Researcher: The target is a putative metal dependent phosphohydrolase from Gammaproteobacteria: MERIAAHPGNPIGNIVELWEEQEIGVTKEAKLLKVIDRLLPFLHNMTSEGQAWRDNGIHKAQVLNMHQFIEKESPEIFSWFVIQLEYAVEQGWLKA

The starting design is a 64-residue minibinder: DSDLYTILKFKISRIAKLAKEVSKKNKKKPSDIAKDLFKPFLRSFGNPELKKEVIEIFKEALKQ

Computed backbone of the complex, before any changes:
């Protein structure tokens, strides 16, 4: 959606709109960074055939709980994560 | 925020490479893990110029 509020005679309105767009974008990317920081260790465990999970008897629910916040941030990334989580259970890397 | 975007780009490259590694090692569903993550990440960005950079980062990481 385009927001056209700026005219040559309204420099303050244009500045406020730019600040709002930057704040929204930064907030969204900051939340995404938190998602990435959580997913990196998960994927690392996937590349080692769940060795740390197997060594510590980790259950699916424990990993799901650590990632639950992702559902609100990005339902699509969370859906992808659940698919990977189920795969890990199928492989025996996580206890059901 | 230039520092935030620099950190994001670096970690996006890391996560794309790691997802590709998972795809290679998880032979039951090897090839879709990294590609399936690509679209949701792109949709999560609000900055169009950053989106363009992320596309290139993902493409480069997935080539390897």
């Amino acid at each position: 959606m385009e927001r056209i509020a700026a005219h040559p005679g309204n420099p303050i309105g244009n500045i406020v709109e730019l600040w709002e767009e930057q704040e929204i974008g930064v907030t969204k990317e900051a939340k995404l960074l938190k998602v990435i920081d959580r997913l990196l260790p998960f994927l690392h465990n996937m590349t080692s055939e769940g060795q740390a999970w197997r060594d510590n008897g980790i259950h699916k629910a424990q990993v799901l709980n650590m990632h639950q916040f992702i559902e609100k941030e990005s339902p699509e990334i969370f859906s992808w994560f659940v698919i990977q989580l189920e795969y890990a259970v199928e492989q025996g890397w996580l206890k059901a | 925020d230039s520092d935030l975007y620099t950190i994001l780009k670096f970690k996006i490259s890391r996560i794309a490479k790691l997802a590709k590694e998972v795809s290679k090692k998880n032979k039951k569903k090897p090839s879709d893990i990294a590609k399936d993550l690509f679209k949701p990440f792109l949709r999560s960005f609000g900055n169009p110029e950053l989106k363009k950079e992320v596309i290139e980062i993902f493409k480069e990481a997935l080539k390897q």

How does it sit?

Modeller: Its first helix lays L4, L8, I15, L18 and V22 along the target's surface from E29 to M46. The following loop meets target Y87, and the second helix covers target L32, E76, I77 and W80. All structures and binding changes here are computed predictions, not measurements. The best design so far serves as the template for each variant.

Researcher: Binder L18 rests against target L43 and H44. What does L18->I do?

Modeller: It is predicted to be very harmful. No reliable binding pose emerges, perhaps because branching next to the backbone fits this helical site poorly.

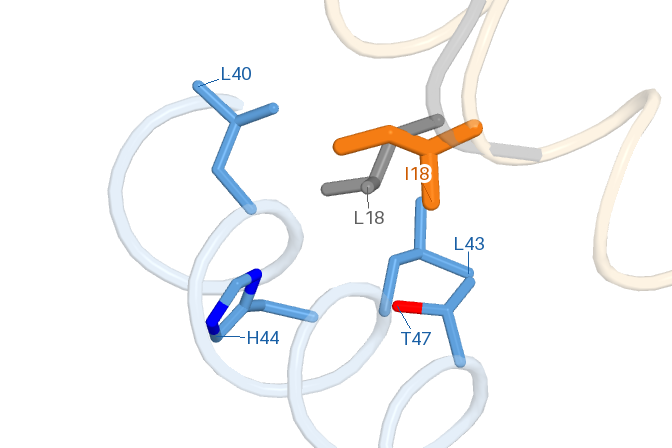
L18->I, with the old side chain gray, the new one orange, and target L40, L43, H44 and T47 blue. Each close-up shows one of several predicted models, with close polar atoms joined by dashes; the discussion ignores those that don't recur across predictions.

Researcher: What about V22->A/K28->R? Binder V22 touches target M46, while binder K28 meets target Y87 and forms a salt bridge with E90.

Modeller: The pair is predicted to be very harmful, leaving the binder's placement uncertain. Alanine may remove needed hydrophobic bulk, but either mutation could be responsible.

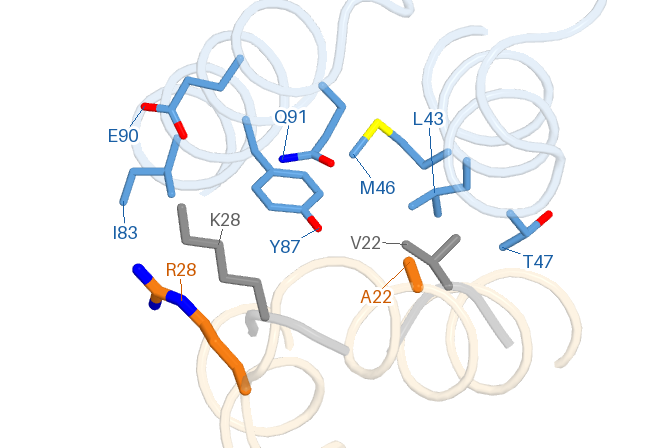
V22->A/K28->R near target M46, Y87 and E90.

Researcher: In K39->R/P40->I, the lysine has no lasting target contact, and the proline touches target E76 and I77.

Modeller: This is predicted to be helpful and becomes the template. Binder I40 keeps those contacts and adds target W80, while R39 stays uninvolved and backbone hydrogen bonds to target E29 disappear. Isoleucine plausibly offers more hydrophobic surface and a steadier helix than proline, though its effect is not isolated.

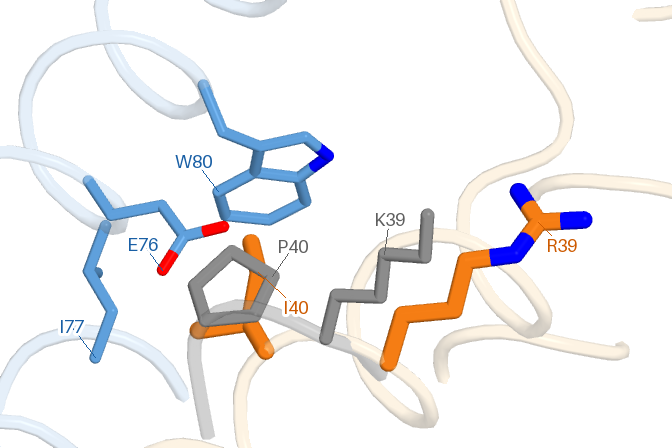
K39->R/P40->I with target E76, I77 and W80.

Researcher: And L4->Q, where leucine lies against target E29 and L33?

Modeller: That is predicted to be harmful. Glutamine touches target A30 instead, and binder Y5 and S44 lose packing contacts. A polar amide probably covers target L33 less well.

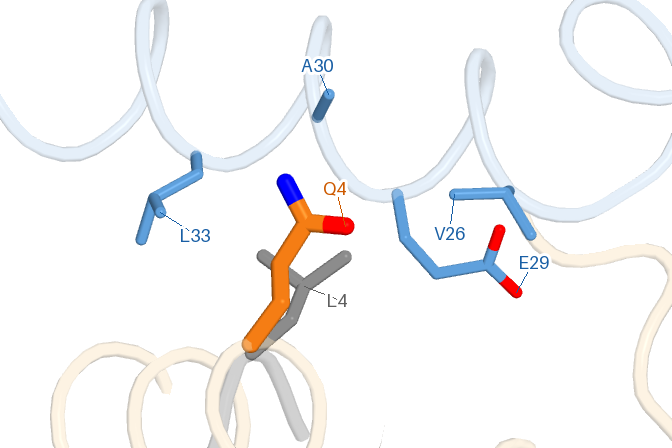
L4->Q near target E29, A30 and L33.

Researcher: Binder D36 now leans on target W80. How does D36->M fare?

Modeller: It is predicted to be very harmful. Methionine still meets W80, while binder I33 loses target Q84. That small difference hardly explains so large an effect.

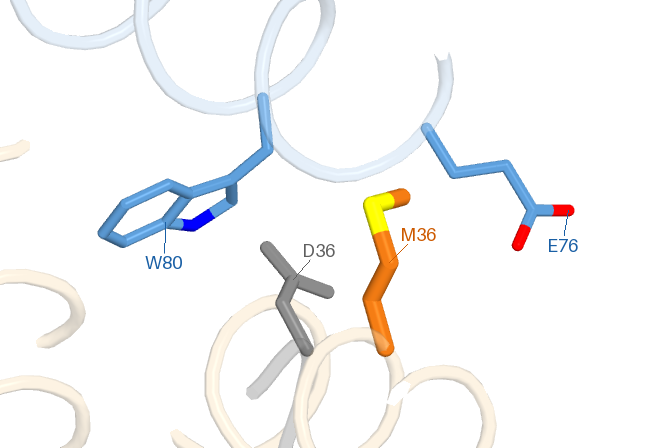
D36->M beside target E76 and W80.

Researcher: What of K28->Y/S44->D? Binder K28 now only grazes target Y87, and the serine touches target L32.

Modeller: Together they are predicted to be very harmful, with no dependable pose. There are therefore no contacts to show which mutation is at fault.

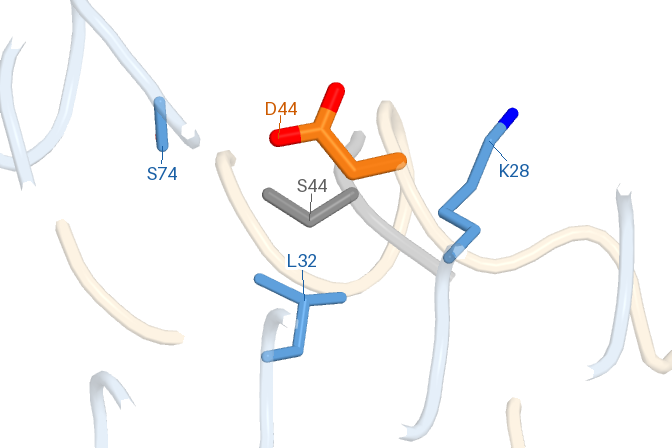
S44->D, with the variant laid onto the earlier pose, near target K28, L32 and S74.

Researcher: A19->F enlarges a residue that just brushes target L43. What happens?

Modeller: The mutation is predicted to be very harmful. Phenylalanine reaches target L43 and W80, and contacts appear elsewhere, but binder V22 loses target M46. The ring may wedge the helix out of position, so added contacts need not mean a better fit.

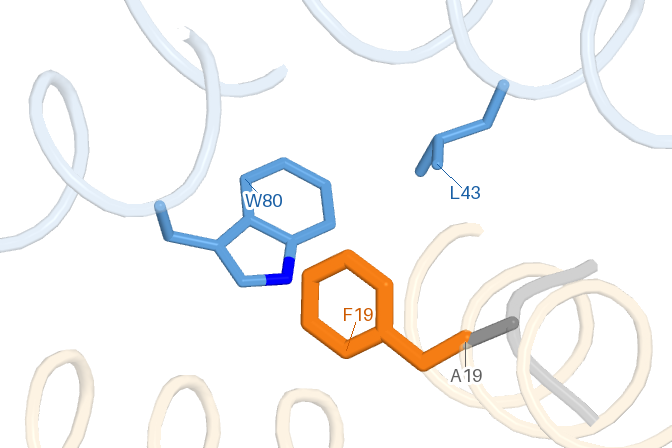
A19->F with target L43 and W80.

Researcher: And P30->W, at a loop proline that skims target I83 and Y87?

Modeller: Tryptophan there is predicted to be very harmful, and no clear pose remains. The loop may need proline's rigidity or lack room for the large ring.

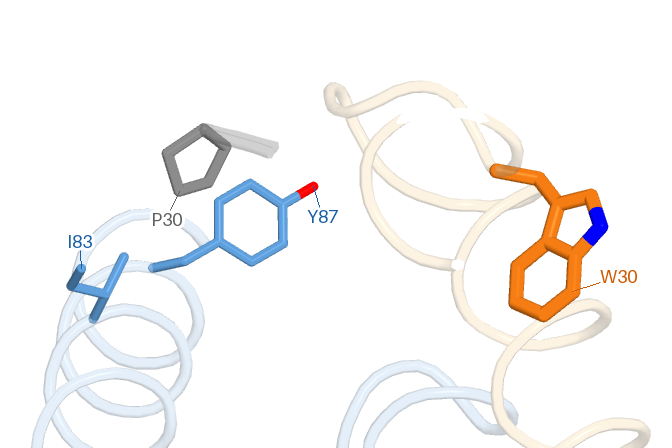
P30->W, with the variant laid onto the earlier pose, near target I83 and Y87.

Researcher: Binder K29 rests on target Y87. What does K29->M give?

Modeller: It is predicted to be helpful, so M29 joins the template. The Y87 contact remains, and binder F45 picks up target E29. Methionine's flexible, uncharged chain probably suits the aromatic ring better.

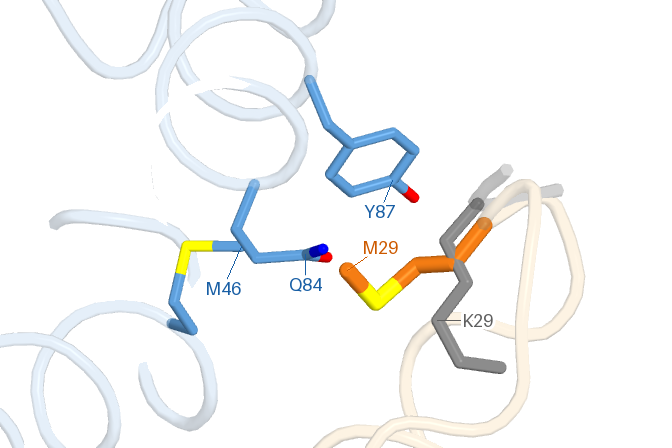
K29->M near target M46, Q84 and Y87.

Researcher: How about K28->Q/D36->E? The lysine grazes target Y87, and the aspartate touches and hydrogen-bonds to target W80.

Modeller: This is predicted to be harmless but no improvement, so the template stays. Glutamine brushes target Y87 and Q91, and glutamate meets W80 without the hydrogen bond. Keeping an acid at binder position 36 may be why it is tolerated.

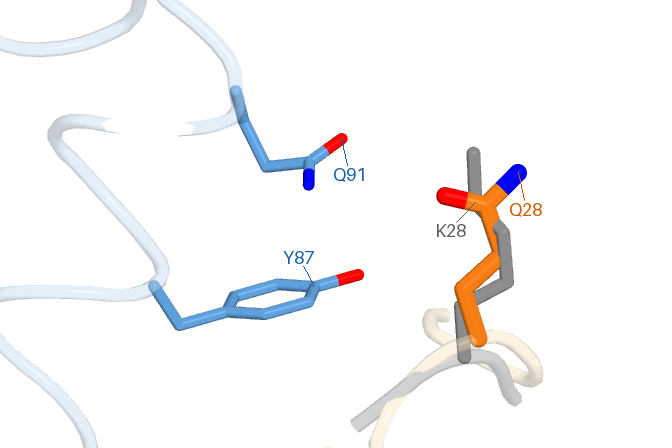
K28->Q beside target Y87 and Q91.

Researcher: N26->W/M29->F changes two loop residues that both contact target Y87. What follows?

Modeller: The combination is predicted to be harmful. Tryptophan keeps Y87 and adds target W93, but phenylalanine hardly reaches Y87, and binder L18 and V22 lose target L40 and L43, respectively. Two rings may crowd the loop and shift the first helix.

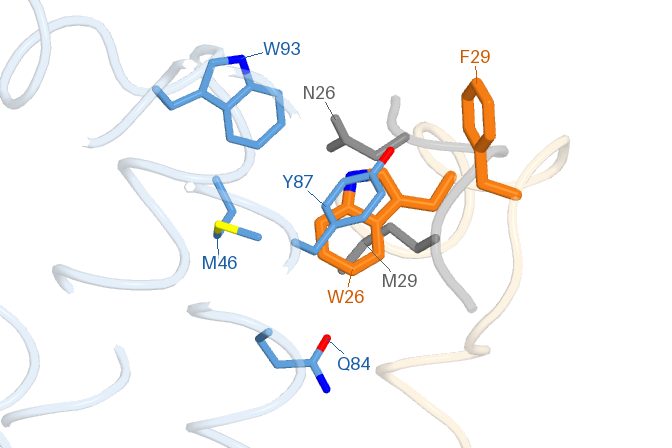
N26->W/M29->F near target M46, Y87 and W93.

Researcher: In E21->D/K28->E, the original glutamate lies against target T47, and the lysine skims target Y87.

Modeller: That variant is predicted to be very harmful. The shorter aspartate scarcely reaches T47, binder K25 loses its hydrogen bond to T47's backbone, and binder E28 only brushes target Y87 and Q91. A looser hold on T47 or repulsion from target E90 could contribute.

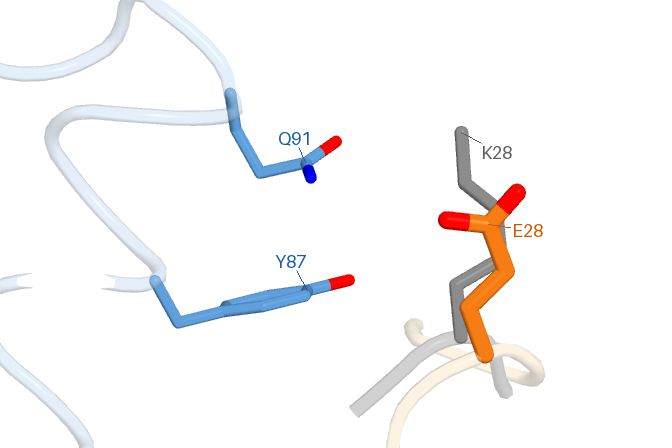
K28->E beside target Y87 and Q91.

Researcher: What about R14->E/S44->E? The arginine grazes target L40, while the serine touches target L32 and makes a backbone hydrogen bond to target K28.

Modeller: These are predicted to be helpful, and both enter the template. Binder E14 still only grazes L40. Binder E44 keeps L32, forms a salt bridge with target K28 and hydrogen-bonds to target S74. Those bonds probably outweigh the like charge of nearby target E76, though E14 may also contribute.

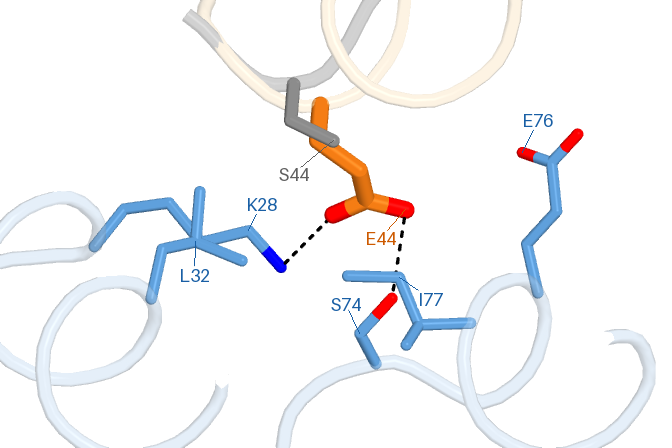
S44->E among target K28, L32, S74 and E76.

Researcher: And K11->L/E44->A? Binder K11 touches target L33 and pairs with target D37, and E44 has the contacts just described.

Modeller: The pair is predicted to be very harmful. Leucine lies against L33 and D37, while alanine hardly reaches target K28. Both salt bridges vanish, which likely matters, although their shares cannot be separated.

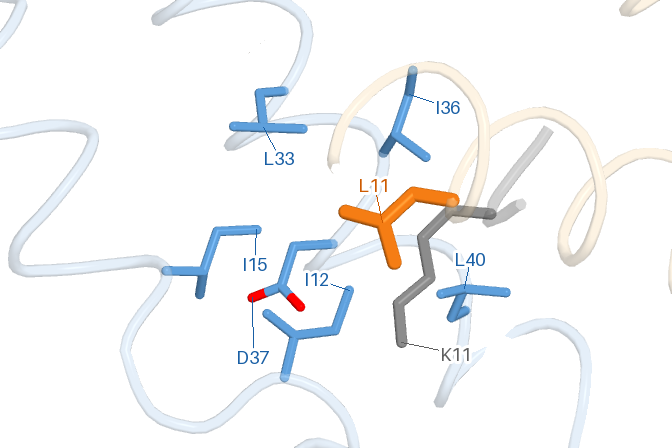
K11->L near target L33, I36, D37 and L40.

Researcher: Binder I33 and D36 both rest on target W80. How does I33->L/D36->I do?

Modeller: It is predicted to be very harmful. Both keep W80, with leucine adding target I77 and isoleucine adding target E76. However, binder L18, K25 and N26 lose interactions with target L40, T47 and M46, suggesting that local gains come at the first helix's expense.

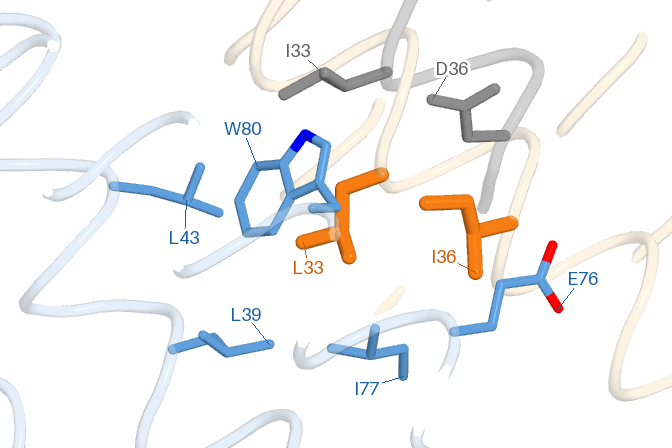
I33->L/D36->I, with the old binder laid onto the new pose, near target E76, I77 and W80.

Researcher: In V22->I/F45->V, the old valine contacts target L43, M46 and T47, and the phenylalanine covers target L32.

Modeller: Overall this is predicted to be harmless, with no gain, and the template is unchanged. Binder I22 keeps the same partners, while V45 only skims L32. Binder L8 now reaches L32, which may compensate.

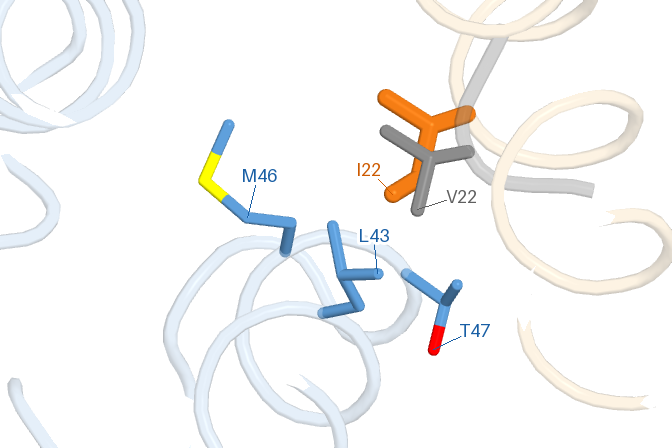
V22->I with target L43, M46 and T47.

Researcher: What does I33->L do alone, where isoleucine meets target W80?

Modeller: It is predicted to be harmless, about level with the template, and is not kept. Leucine retains W80 and adds target Q84. This points to D36->I, alone or in combination, as the problem in the earlier pair.

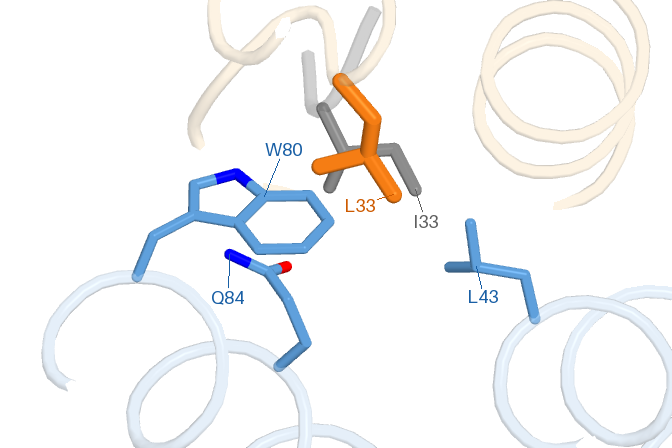
I33->L near target L43, W80 and Q84.

Researcher: Which design comes out best?

Modeller: The one carrying R14->E/K29->M/K39->R/P40->I/S44->E. Its interface is modelled with confidence, and it is predicted to bind far better than the starting design: DSDLYTILKFKISEIAKLAKEVSKKNKKMPSDIAKDLFRIFLREFGNPELKKEVIEIFKEALKQ

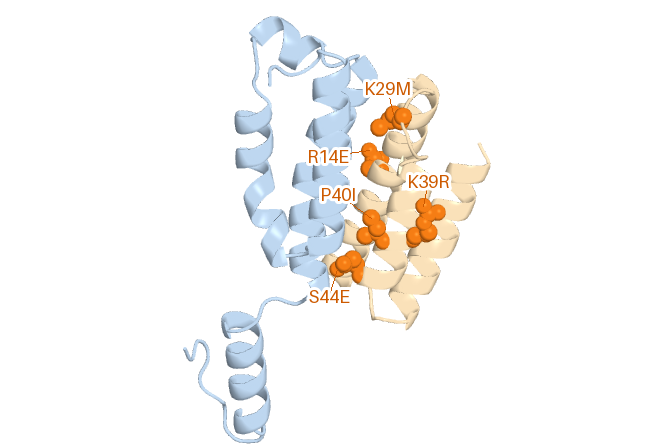
The final complex, with the target pale blue, the binder pale orange, and side chains that differ from the start as orange spheres.

Researcher: What does this target want from a binder?

Modeller: The predictions favor a hydrophobic face of moderately sized side chains. On the first helix, binder L4, L8, I15, L18 and V22 follow the target's ridge of L33, I36, L40, L43 and M46. Isoleucine or leucine at binder position 33, with L37 and I40, surrounds target W80, and binder M29 suits target Y87. Around that face they favor matched charges, binder K11 with target D37 and binder E44 with target K28, plus an acid at binder position 36.

They disfavor large rings at binder positions 19 and 30, or at 26 and 29 together, along with glutamine at 4, isoleucine at 18, hydrophobic replacements at 36, and removing the salt bridges at 11 and 44 together.